The target is Arabidopsis NAC domain containing protein 87 from Hibiscus trionum, and the binder is a 75-residue minibinder.

Target sequence: MPDIPPGLVFDPSGVEILSFYLPMLIANGGNVVAGLGQYSKLIMVSNVYSCEPWFFFRDDEPDAFGRGEQRFVFSCREKIARKNSNGKRPRREVHGTEGGGFWKSSTGEKPVADEHGRVLGFFNMLNFYEYHGHNNDYKKKNRKGELKKTSWIMYEYRLNGERFQEWVICKIKKTCRKKREAAGEATEDDDGGLVREIEELASSPDED
Starting binder: MLEEIIEVLKELFIEAEKDDKSASLSFEDDKGEPIIIDLELSKDDKYVTVAIQYGGLPPPIFRTSKDKLKQDFGL

Backbone model:
Amino acid sequence: MPDIPPGLVFDPSGVEILSFYLPMLIANGGNVVAGLGQYSKLIMVSNVYSCEPWFFFRDDEPDAFGRGEQRFVFSCREKIARKNSNGKRPRREVHGTEGGGFWKSSTGEKPVADEHGRVLGFFNMLNFYEYHGHNNDYKKKNRKGELKKTSWIMYEYRLNGERFQEWVICKIKKTCRKKREAAGEATEDDDGGLVREIEELASSPDED
Amino acid sequence: MLEEIIEVLKELFIEAEKDDKSASLSFEDDKGEPIIIDLELSKDDKYVTVAIQYGGLPPPIFRTSKDKLKQDFGL
Repeated sequence: MPDIPPGLVFDPSGVEILSFYLPMLIANGGNVVAGLGQYSKLIMVSNVYSCEPWFFFRDDEPDAFGRGEQRFVFSCREKIARKNSNGKRPRREVHGTEGGGFWKSSTGEKPVADEHGRVLGFFNMLNFYEYHGHNNDYKKKNRKGELKKTSWIMYEYRLNGERFQEWVICKIKKTCRKKREAAGEATEDDDGGLVREIEELASSPDED
Repeated sequence: MLEEIIEVLKELFIEAEKDDKSASLSFEDDKGEPIIIDLELSKDDKYVTVAIQYGGLPPPIFRTSKDKLKQDFGL
């Protein structure tokens, strides 16, 4: 079995994800071994909304498989049941074991098109917001009171279709927070409206 | 086997830069199992994609920058 040379990273494009990996995993019921064989560790099968993002990086396995500093996850997601939702959006709240948080869309969904302009599906770039407070007593009493934007981002890919797409592939990675702020990401107010925004995001996913 | 794959990748990179932005080569491991390596340069000439097929399964696609590949492989 060939080892992956250093410097090569499993980093499929949106087109590759939506034309091959996601359809294949949906068709085989998430059986990564049947689809990827010896490469089955390149895509995890889990629920990206069931835990904080850093949990996908808490393994001891050496990077002989070319995963690099990102994780790909085949995930099922829940449709939001809020009656005021304008679209078929997933639940984005993470209850977690270490305080939880939520994923917030940066700019809404963007199309992924093939070389002929046919839209294969969409991706959404999300930032993870963590409930602030490492004291368990504060966490239990003030889950919605304080919010901290983290350096964790996720690209969530779904197929094109009129029905809610419950199966997705997500790319999770950590970025440099200072670099994002220097690029103008610090224009949004963090404190004045964050509590209300958390409740809306946790119960109502972003619209396109 | 890692060193052999690296040497093949060096050859494929040189060939891809000359002509069609892609190159492919197949060989066998010690057990006679075919290994197929495909290398392709991106249209903007900034990225390299590599597929290493083994055991008849569809290969995953690996990626790196052209500059990083040159640095890592001494090209």

Everything below is computed, not measured: a model predicts each structure, and the effect of each mutation is inferred from how that model rates the interface.

## Step 1: I52W and R63Q

Both mutations fall on the binder's strands. In the starting design, I52 on strand 3 makes a backbone hydrogen bond to the target's Y39. R63 on strand 4 does more: its backbone pairs with the backbone of V9, and its side chain hydrogen-bonds to the backbone of D11 and forms a salt bridge with E16.

Weaker or stronger: the binder with I52W and R63Q?

Result: Weaker, by the model's prediction. The starting design stays the best design so far.

The model no longer settles on a clear placement for the binder, so there are no new contacts to read. Glutamine is uncharged and cannot keep the salt bridge, while tryptophan is far bulkier than isoleucine. That bulk may be part of the problem, but the pair can't be separated here.

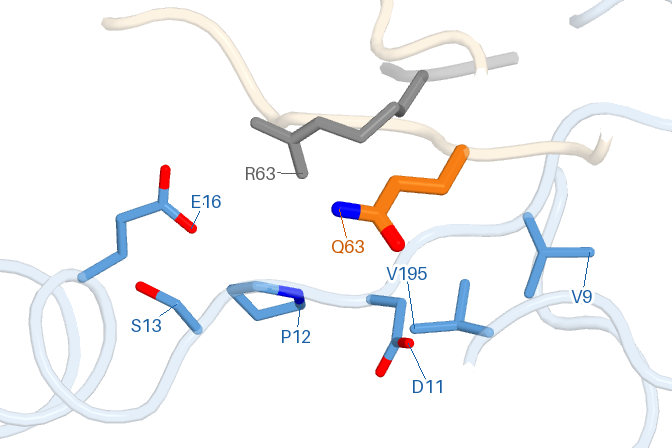
Close-up of R63Q, with the old side chain in gray, the new one in orange and target residues, including V9, D11 and E16, in blue. Only one of the repeated predictions is pictured each time, with dashes for its possible hydrogen bonds; the description keeps to bonds found in a majority of the models.

## Step 2: I35V and Y54E

I35 on strand 2 has no steady contact with the target. Y54 on strand 3 rests against the target's M1, P2 and Q38.

What's the likely effect of I35V and Y54E?

Result: Likely no real change in binding. Neither mutation is carried forward.

V35 still touches nothing steadily. E54 gives up the tyrosine's packing and hydrogen-bonds to the target's Q38 and Y39 instead. One plausible reading is that a polar contact stands in for an aromatic one at little net cost. Small shifts elsewhere, some contacts gained and some lost, fit that picture of balance.

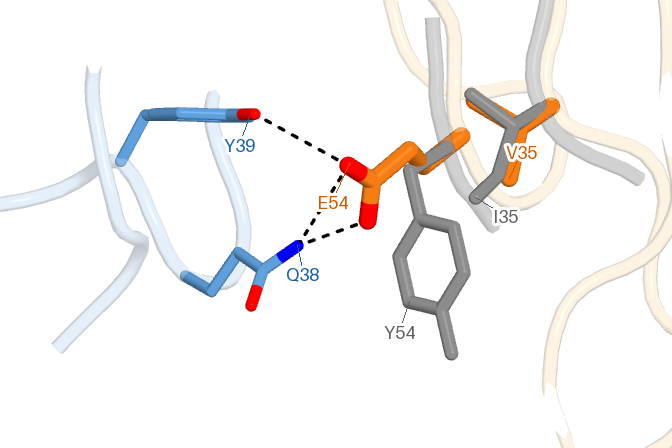
Close-up of Y54E and I35V, with the old binder laid onto the new pose, beside the target's Q38 and Y39.

## Step 3: E4Q

E4 sits on helix 1 and makes no steady contact with the target. The mutation removes its negative charge and keeps a similar size.

Is binding to the target preserved, improved, or reduced following E4Q?

Result: Preserved, as far as the model can tell. The starting design remains the best design so far.

Q4 makes no steady contact either. With nothing from the target close by, the lost charge probably has little to act on.

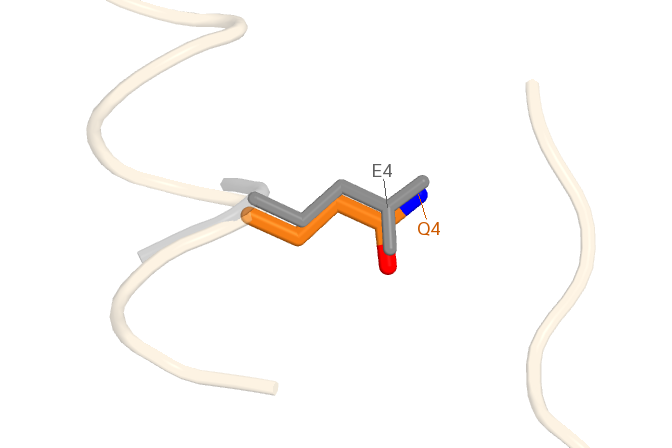
Close-up of E4Q, where no target residue is near enough to be drawn.

## Step 4: I52L, I61M and D72Y

I52 returns, with its backbone hydrogen bond to the target's Y39. I61 on strand 4 only grazes V9, F10, D11, E16 and Y21, and D72 on helix 2 lies at the edge of P6 and G7.

Weaker or stronger: the binder with I52L, I61M and D72Y?

Result: Much weaker, the model predicts. The best design so far is unchanged.

The predicted pose is lost, so the new side chains can't be assigned contacts. Leucine and methionine are nonpolar, as isoleucine is, so lost greasiness is not an obvious cause. Side-chain shape, or the swap of a charged aspartate for a large aromatic, may matter, but three mutations at once leave the blame open.

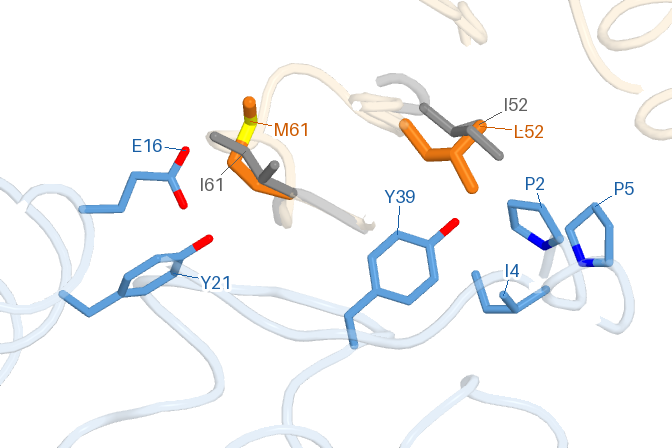
Close-up of I61M and I52L near the target's P5, E16, Y21 and Y39.

## Step 5: P60K

P60 is on strand 4, packed against the target's F10, Y39 and L42, a largely nonpolar group. This single mutation puts a long, positively charged side chain there.

What's the likely effect of P60K?

Result: Likely a large loss in binding. P60 stays.

The model finds no reliable placement for this variant. The likely reason is charge: lysine is poorly suited to a spot lined by phenylalanine, tyrosine and leucine. As the only mutation in this step, it bears the predicted loss alone.

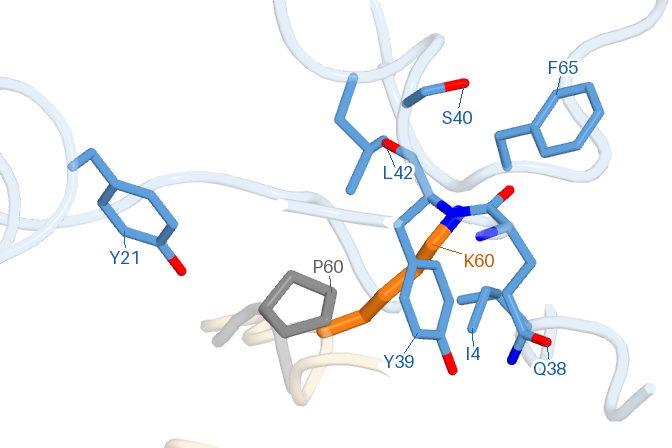
Close-up of P60K, laid onto the earlier design's pose, near the target's Y39 and L42.

## Step 6: P58L and R63A

P58 lies in the loop before strand 4 and has no steady target contact. R63 has the contacts described in step 1: backbone pairing with V9, a side-chain hydrogen bond to the backbone of D11, and the salt bridge with E16.

Is binding to the target preserved, improved, or reduced following P58L and R63A?

Result: Improved, and by a large margin in the prediction. This becomes the best design so far, and both mutations are carried forward.

L58 now packs against the target's F20, Y21 and M24, and its backbone pairs with that of G35. A63 keeps the backbone pairing with V9 and touches R196, but the salt bridge is gone. The whole pose shifts as well. A nonpolar leucine among F20, Y21 and M24 is a natural candidate for the gain, though this step alone doesn't separate it from R63A.

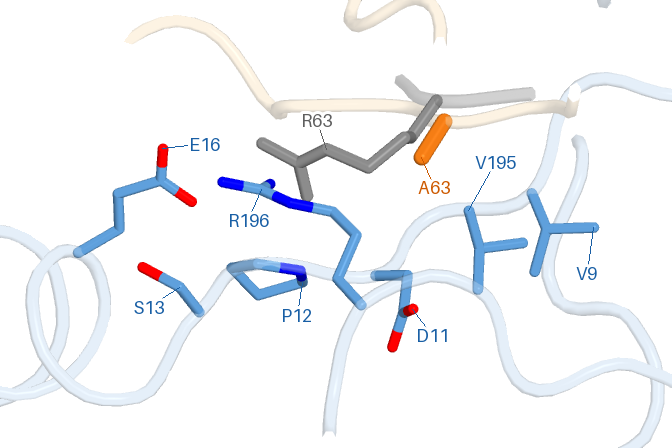
Close-up of R63A near the target's V9, D11, E16 and R196.

## Step 7: L2I, I52Y and P59R

In the new best design, L2 on helix 1 packs on the target's D3, I4 and P5. I52 now packs on Y39, and P59, in the loop, makes a backbone hydrogen bond to Y21.

Weaker or stronger: the binder with L2I, I52Y and P59R?

Result: Much weaker, according to the model. The step 6 design stays the best design so far.

Again the model cannot place the binder with any assurance. L2I is a mild swap between nonpolar residues of equal size, whereas P59R and I52Y bring in charge and bulk. Those two look like the likelier culprits, but nothing here tests them singly.

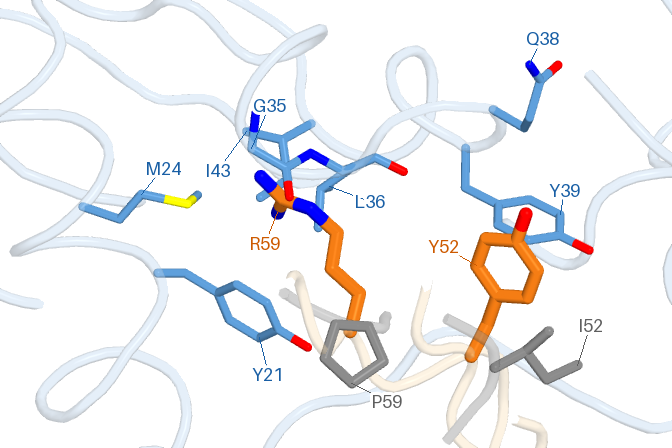
Close-up of P59R and I52Y, laid onto the earlier design's pose, near the target's Y21, M24, G35 and Y39.

## Step 8: T64I

T64 on strand 4 hydrogen-bonds through its side chain to the backbone of the target's G7, and it also packs on L8.

What's the likely effect of T64I?

Result: Likely a gain in binding. T64I joins the best design so far.

I64 gives up the hydrogen bond and packs on both G7 and L8. A larger, fully nonpolar side chain probably suits L8 better than threonine does. Some contacts shift elsewhere too: L9 now touches P5, for example, while I52 loses its packing on Y39.

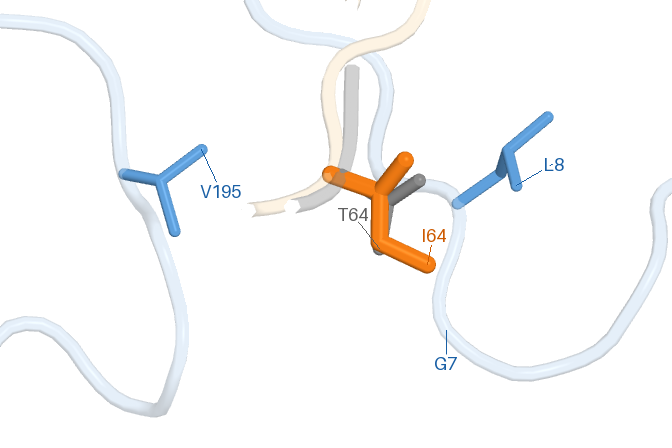
Close-up of T64I beside the target's G7 and L8.

## Step 9: S24R, D44N and P60A

S24 on strand 1 and D44 in a loop have no steady contact with the target. P60 still packs on F10, Y39 and L42.

Is binding to the target preserved, improved, or reduced following S24R, D44N and P60A?

Result: Improved, in the model's estimate. All three mutations are carried into the best design so far.

R24 and N44 still touch nothing steadily, and A60 keeps only Y39 of its three partners. On helix 1, L2 packs on I4 again, I5 reaches D3 and I6 reaches P6. The contacts don't clearly explain the gain, and no single mutation can claim it. Alanine is at least small and uncharged, so it adds nothing that clashes with this nonpolar spot.

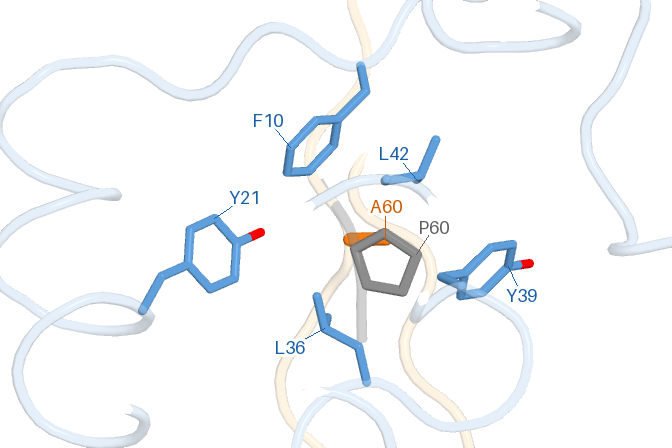
Close-up of P60A near the target's F10, Y39 and L42.

## Step 10: L57R, F62L and S65K

L57, in the loop, packs on the target's G35. F62 on strand 4 has the widest reach of any binder residue, touching I4, L8, V9, F10, Y39 and L42. S65, further along the strand, has no steady contact.

Weaker or stronger: the binder with L57R, F62L and S65K?

Result: Much weaker, on the model's reckoning. The step 9 design stands.

No dependable pose comes back. Leucine is nonpolar but smaller than phenylalanine and has no aromatic ring, so it may fill this broad pocket less well. Two new positive charges arrive in the same step, so the loss can't be pinned on F62L.

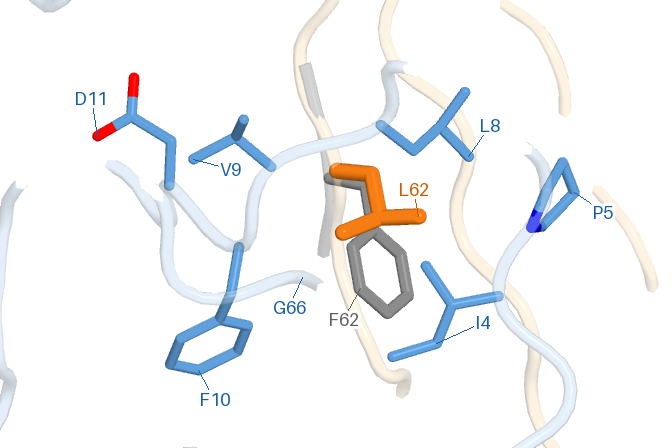
Close-up of F62L, laid onto the earlier design's pose, near the target's I4, L8, V9 and F10.

## Step 11: L9T, F62H and S65E

F62 and S65 are mutated again, now to histidine and glutamate. L9 on helix 1, which packs on the target's P5, becomes threonine.

What's the likely effect of L9T, F62H and S65E?

Result: Likely a large loss in binding. None of the three is kept.

The model is once more unsure where the binder sits. Histidine has a ring, but it is more polar than phenylalanine, which probably fits poorly among I4, L8, V9, F10 and L42. L9T also trades a nonpolar residue for a more polar one, so the cause remains shared.

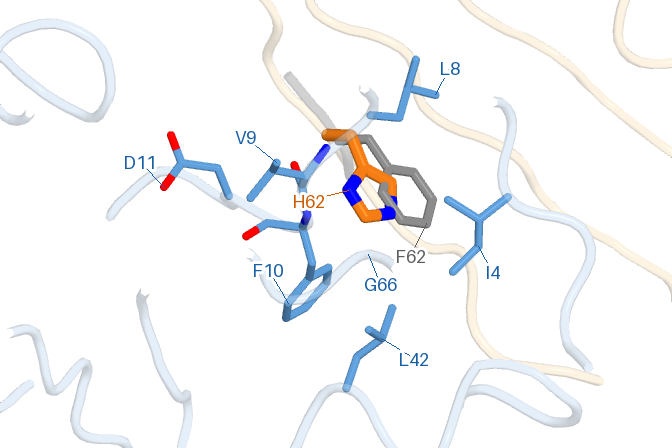
Close-up of F62H, laid onto the earlier design's pose, near the target's I4, L8, F10 and L42.

## Step 12: I64V

I64, which arrived in step 8, packs on the target's G7 and L8. Valine is the same kind of side chain, slightly smaller.

Is binding to the target preserved, improved, or reduced following I64V?

Result: Preserved, the prediction suggests. I64 stays in the best design so far.

V64 packs on the same two residues. Being nonpolar seems to matter more here than the small difference in size.

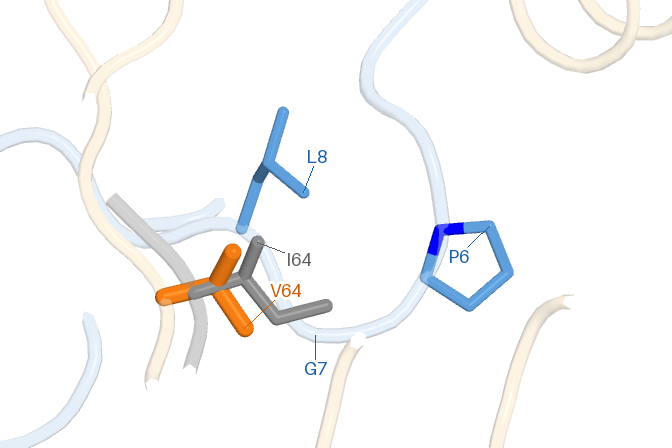
Close-up of I64V beside the target's P6, G7 and L8.

## Step 13: L9I, V50I and K68F

L9 packs on the target's P5, V50 on strand 3 packs on L8, and K68 on helix 2 packs on G7.

Weaker or stronger: the binder with L9I, V50I and K68F?

Result: Neither, as the model sees it. The step 9 design remains the best design so far.

I9 has only a loose hold on P5 and L8, I50 still packs on L8, and F68 packs on P6 as well as G7. I6 loses its contact with P6. These are small trades, mostly between nonpolar side chains, and they may simply cancel out.

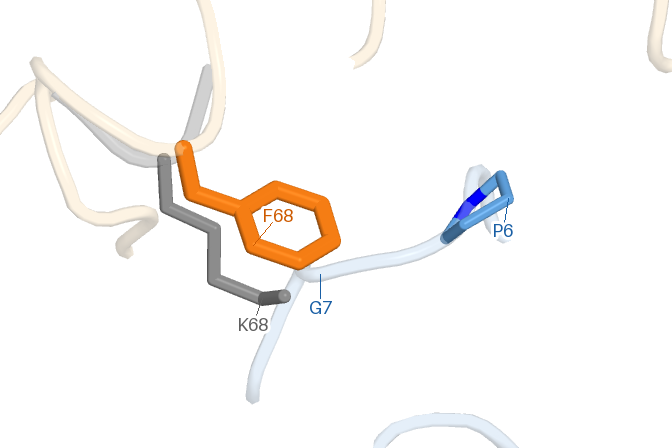
Close-up of K68F beside the target's P6 and G7.

## Step 14: I6L

I6 on helix 1 packs on the target's P5 and P6. Leucine has the same size and the same nonpolar character, with a different shape.

What's the likely effect of I6L?

Result: Likely no real change in binding. I6 is retained.

L6 still packs on P5 but loses P6, and two helix 2 contacts, K68 with G7 and F73 with P5, drop out. The prediction hardly responds, perhaps because the nonpolar contact with P5 survives.

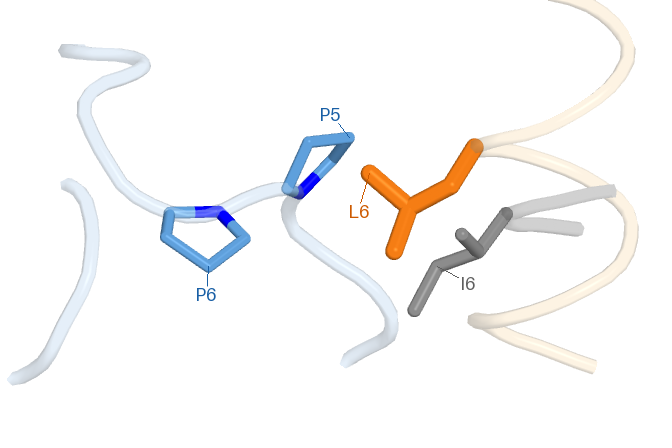
Close-up of I6L beside the target's P5 and P6.

## Step 15: L58P

This mutation returns position 58 to the starting residue while everything else stays as in the best design so far. L58 packs on the target's F20, Y21 and M24, and its backbone pairs with that of G35.

Is binding to the target preserved, improved, or reduced following L58P?

Result: Reduced, and by a large margin in the prediction. L58 stays.

P58 still packs on F20, M24 and G35, but the contact with Y21 and the backbone hydrogen bond with G35 are gone. Proline is smaller than leucine and more limited in backbone hydrogen bonding, which probably accounts for much of the loss. Because nothing else is mutated, this step isolates leucine's value at position 58.

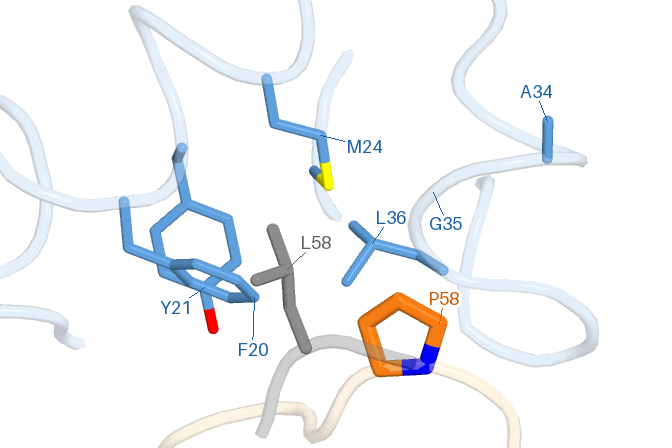
Close-up of L58P near the target's F20, Y21, M24 and G35.

## Step 16: L2F, I6V and I61P

L2 packs on the target's D3, I4 and P5, and I6 packs on P5 and P6. I61 packs on P12 and E16, pairs backbone to backbone with D11, and makes a backbone hydrogen bond to Y21.

Weaker or stronger: the binder with L2F, I6V and I61P?

Result: Much weaker, the model predicts. None of the three is adopted.

F2 packs on P5 and P6 but loses D3 and I4, while V6 keeps only P5. P61 still pairs with D11 and touches F10, P12, E16 and Y21, but its backbone hydrogen bond to Y21 is gone. Proline's limited backbone bonding may be a factor, though the other two mutations share the blame.

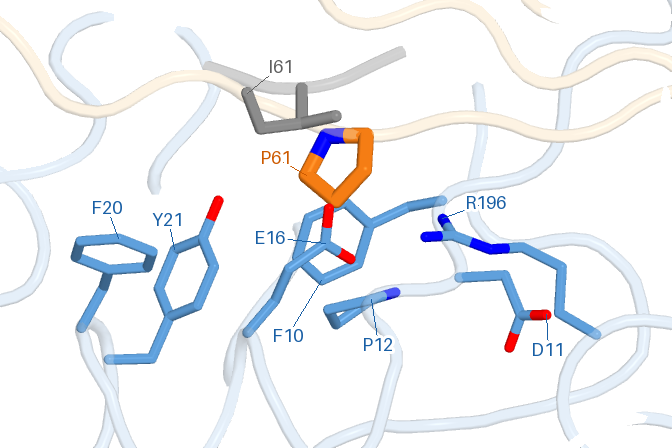
Close-up of I61P near the target's D11, P12, E16 and Y21.

## The final design

The overall best is the step 9 design, which carries S24R, D44N, P58L, P60A, R63A and T64I. The model predicts much stronger binding for it than for the starting binder.

Final binder: MLEEIIEVLKELFIEAEKDDKSARLSFEDDKGEPIIIDLELSKNDKYVTVAIQYGGLLPAIFAISKDKLKQDFGL

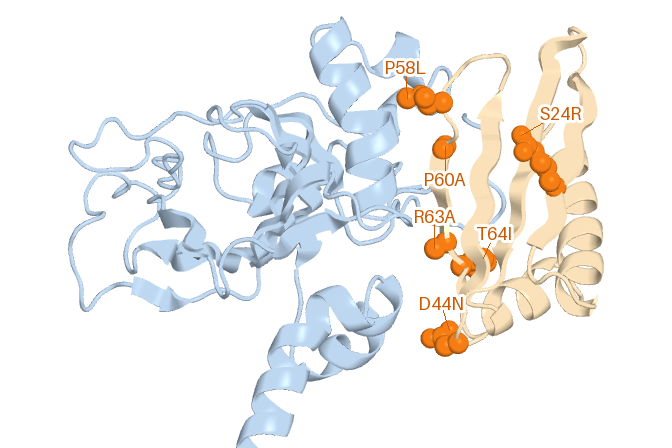
The whole final complex, with the target in pale blue, the binder in pale orange and the side chains that differ from the start as orange spheres.

## What this target wants from a binder

The predictions favor a mostly nonpolar interface centered on the loop and strand 4, positions 57 to 64, with helix 1 lending support against the target's D3 to P6.

Position 58 has the clearest lesson. Leucine belongs there, against F20, Y21 and M24, and going back to proline alone costs a great deal. Position 64 favors a nonpolar branched side chain: isoleucine beats threonine, and valine does about as well. Position 60 should stay uncharged, since lysine alone is heavily penalized. Alanine is acceptable there, though its own contribution is unproven.

Other lessons are more tentative. F62 touches more of the target than any other residue, and both replacements, leucine and histidine, fall in groups that fail, so keeping phenylalanine is the safer choice. The same caution covers I52, P59 and I61, whose replacements were never tested alone. R63 seems dispensable: its salt bridge with E16 disappears in the strongest designs, although R63A was never tested by itself.

Helix 1 looks more forgiving, at least at position 6, where leucine can replace isoleucine. What the predictions advise against most clearly is a positive charge at position 60 and proline at position 58.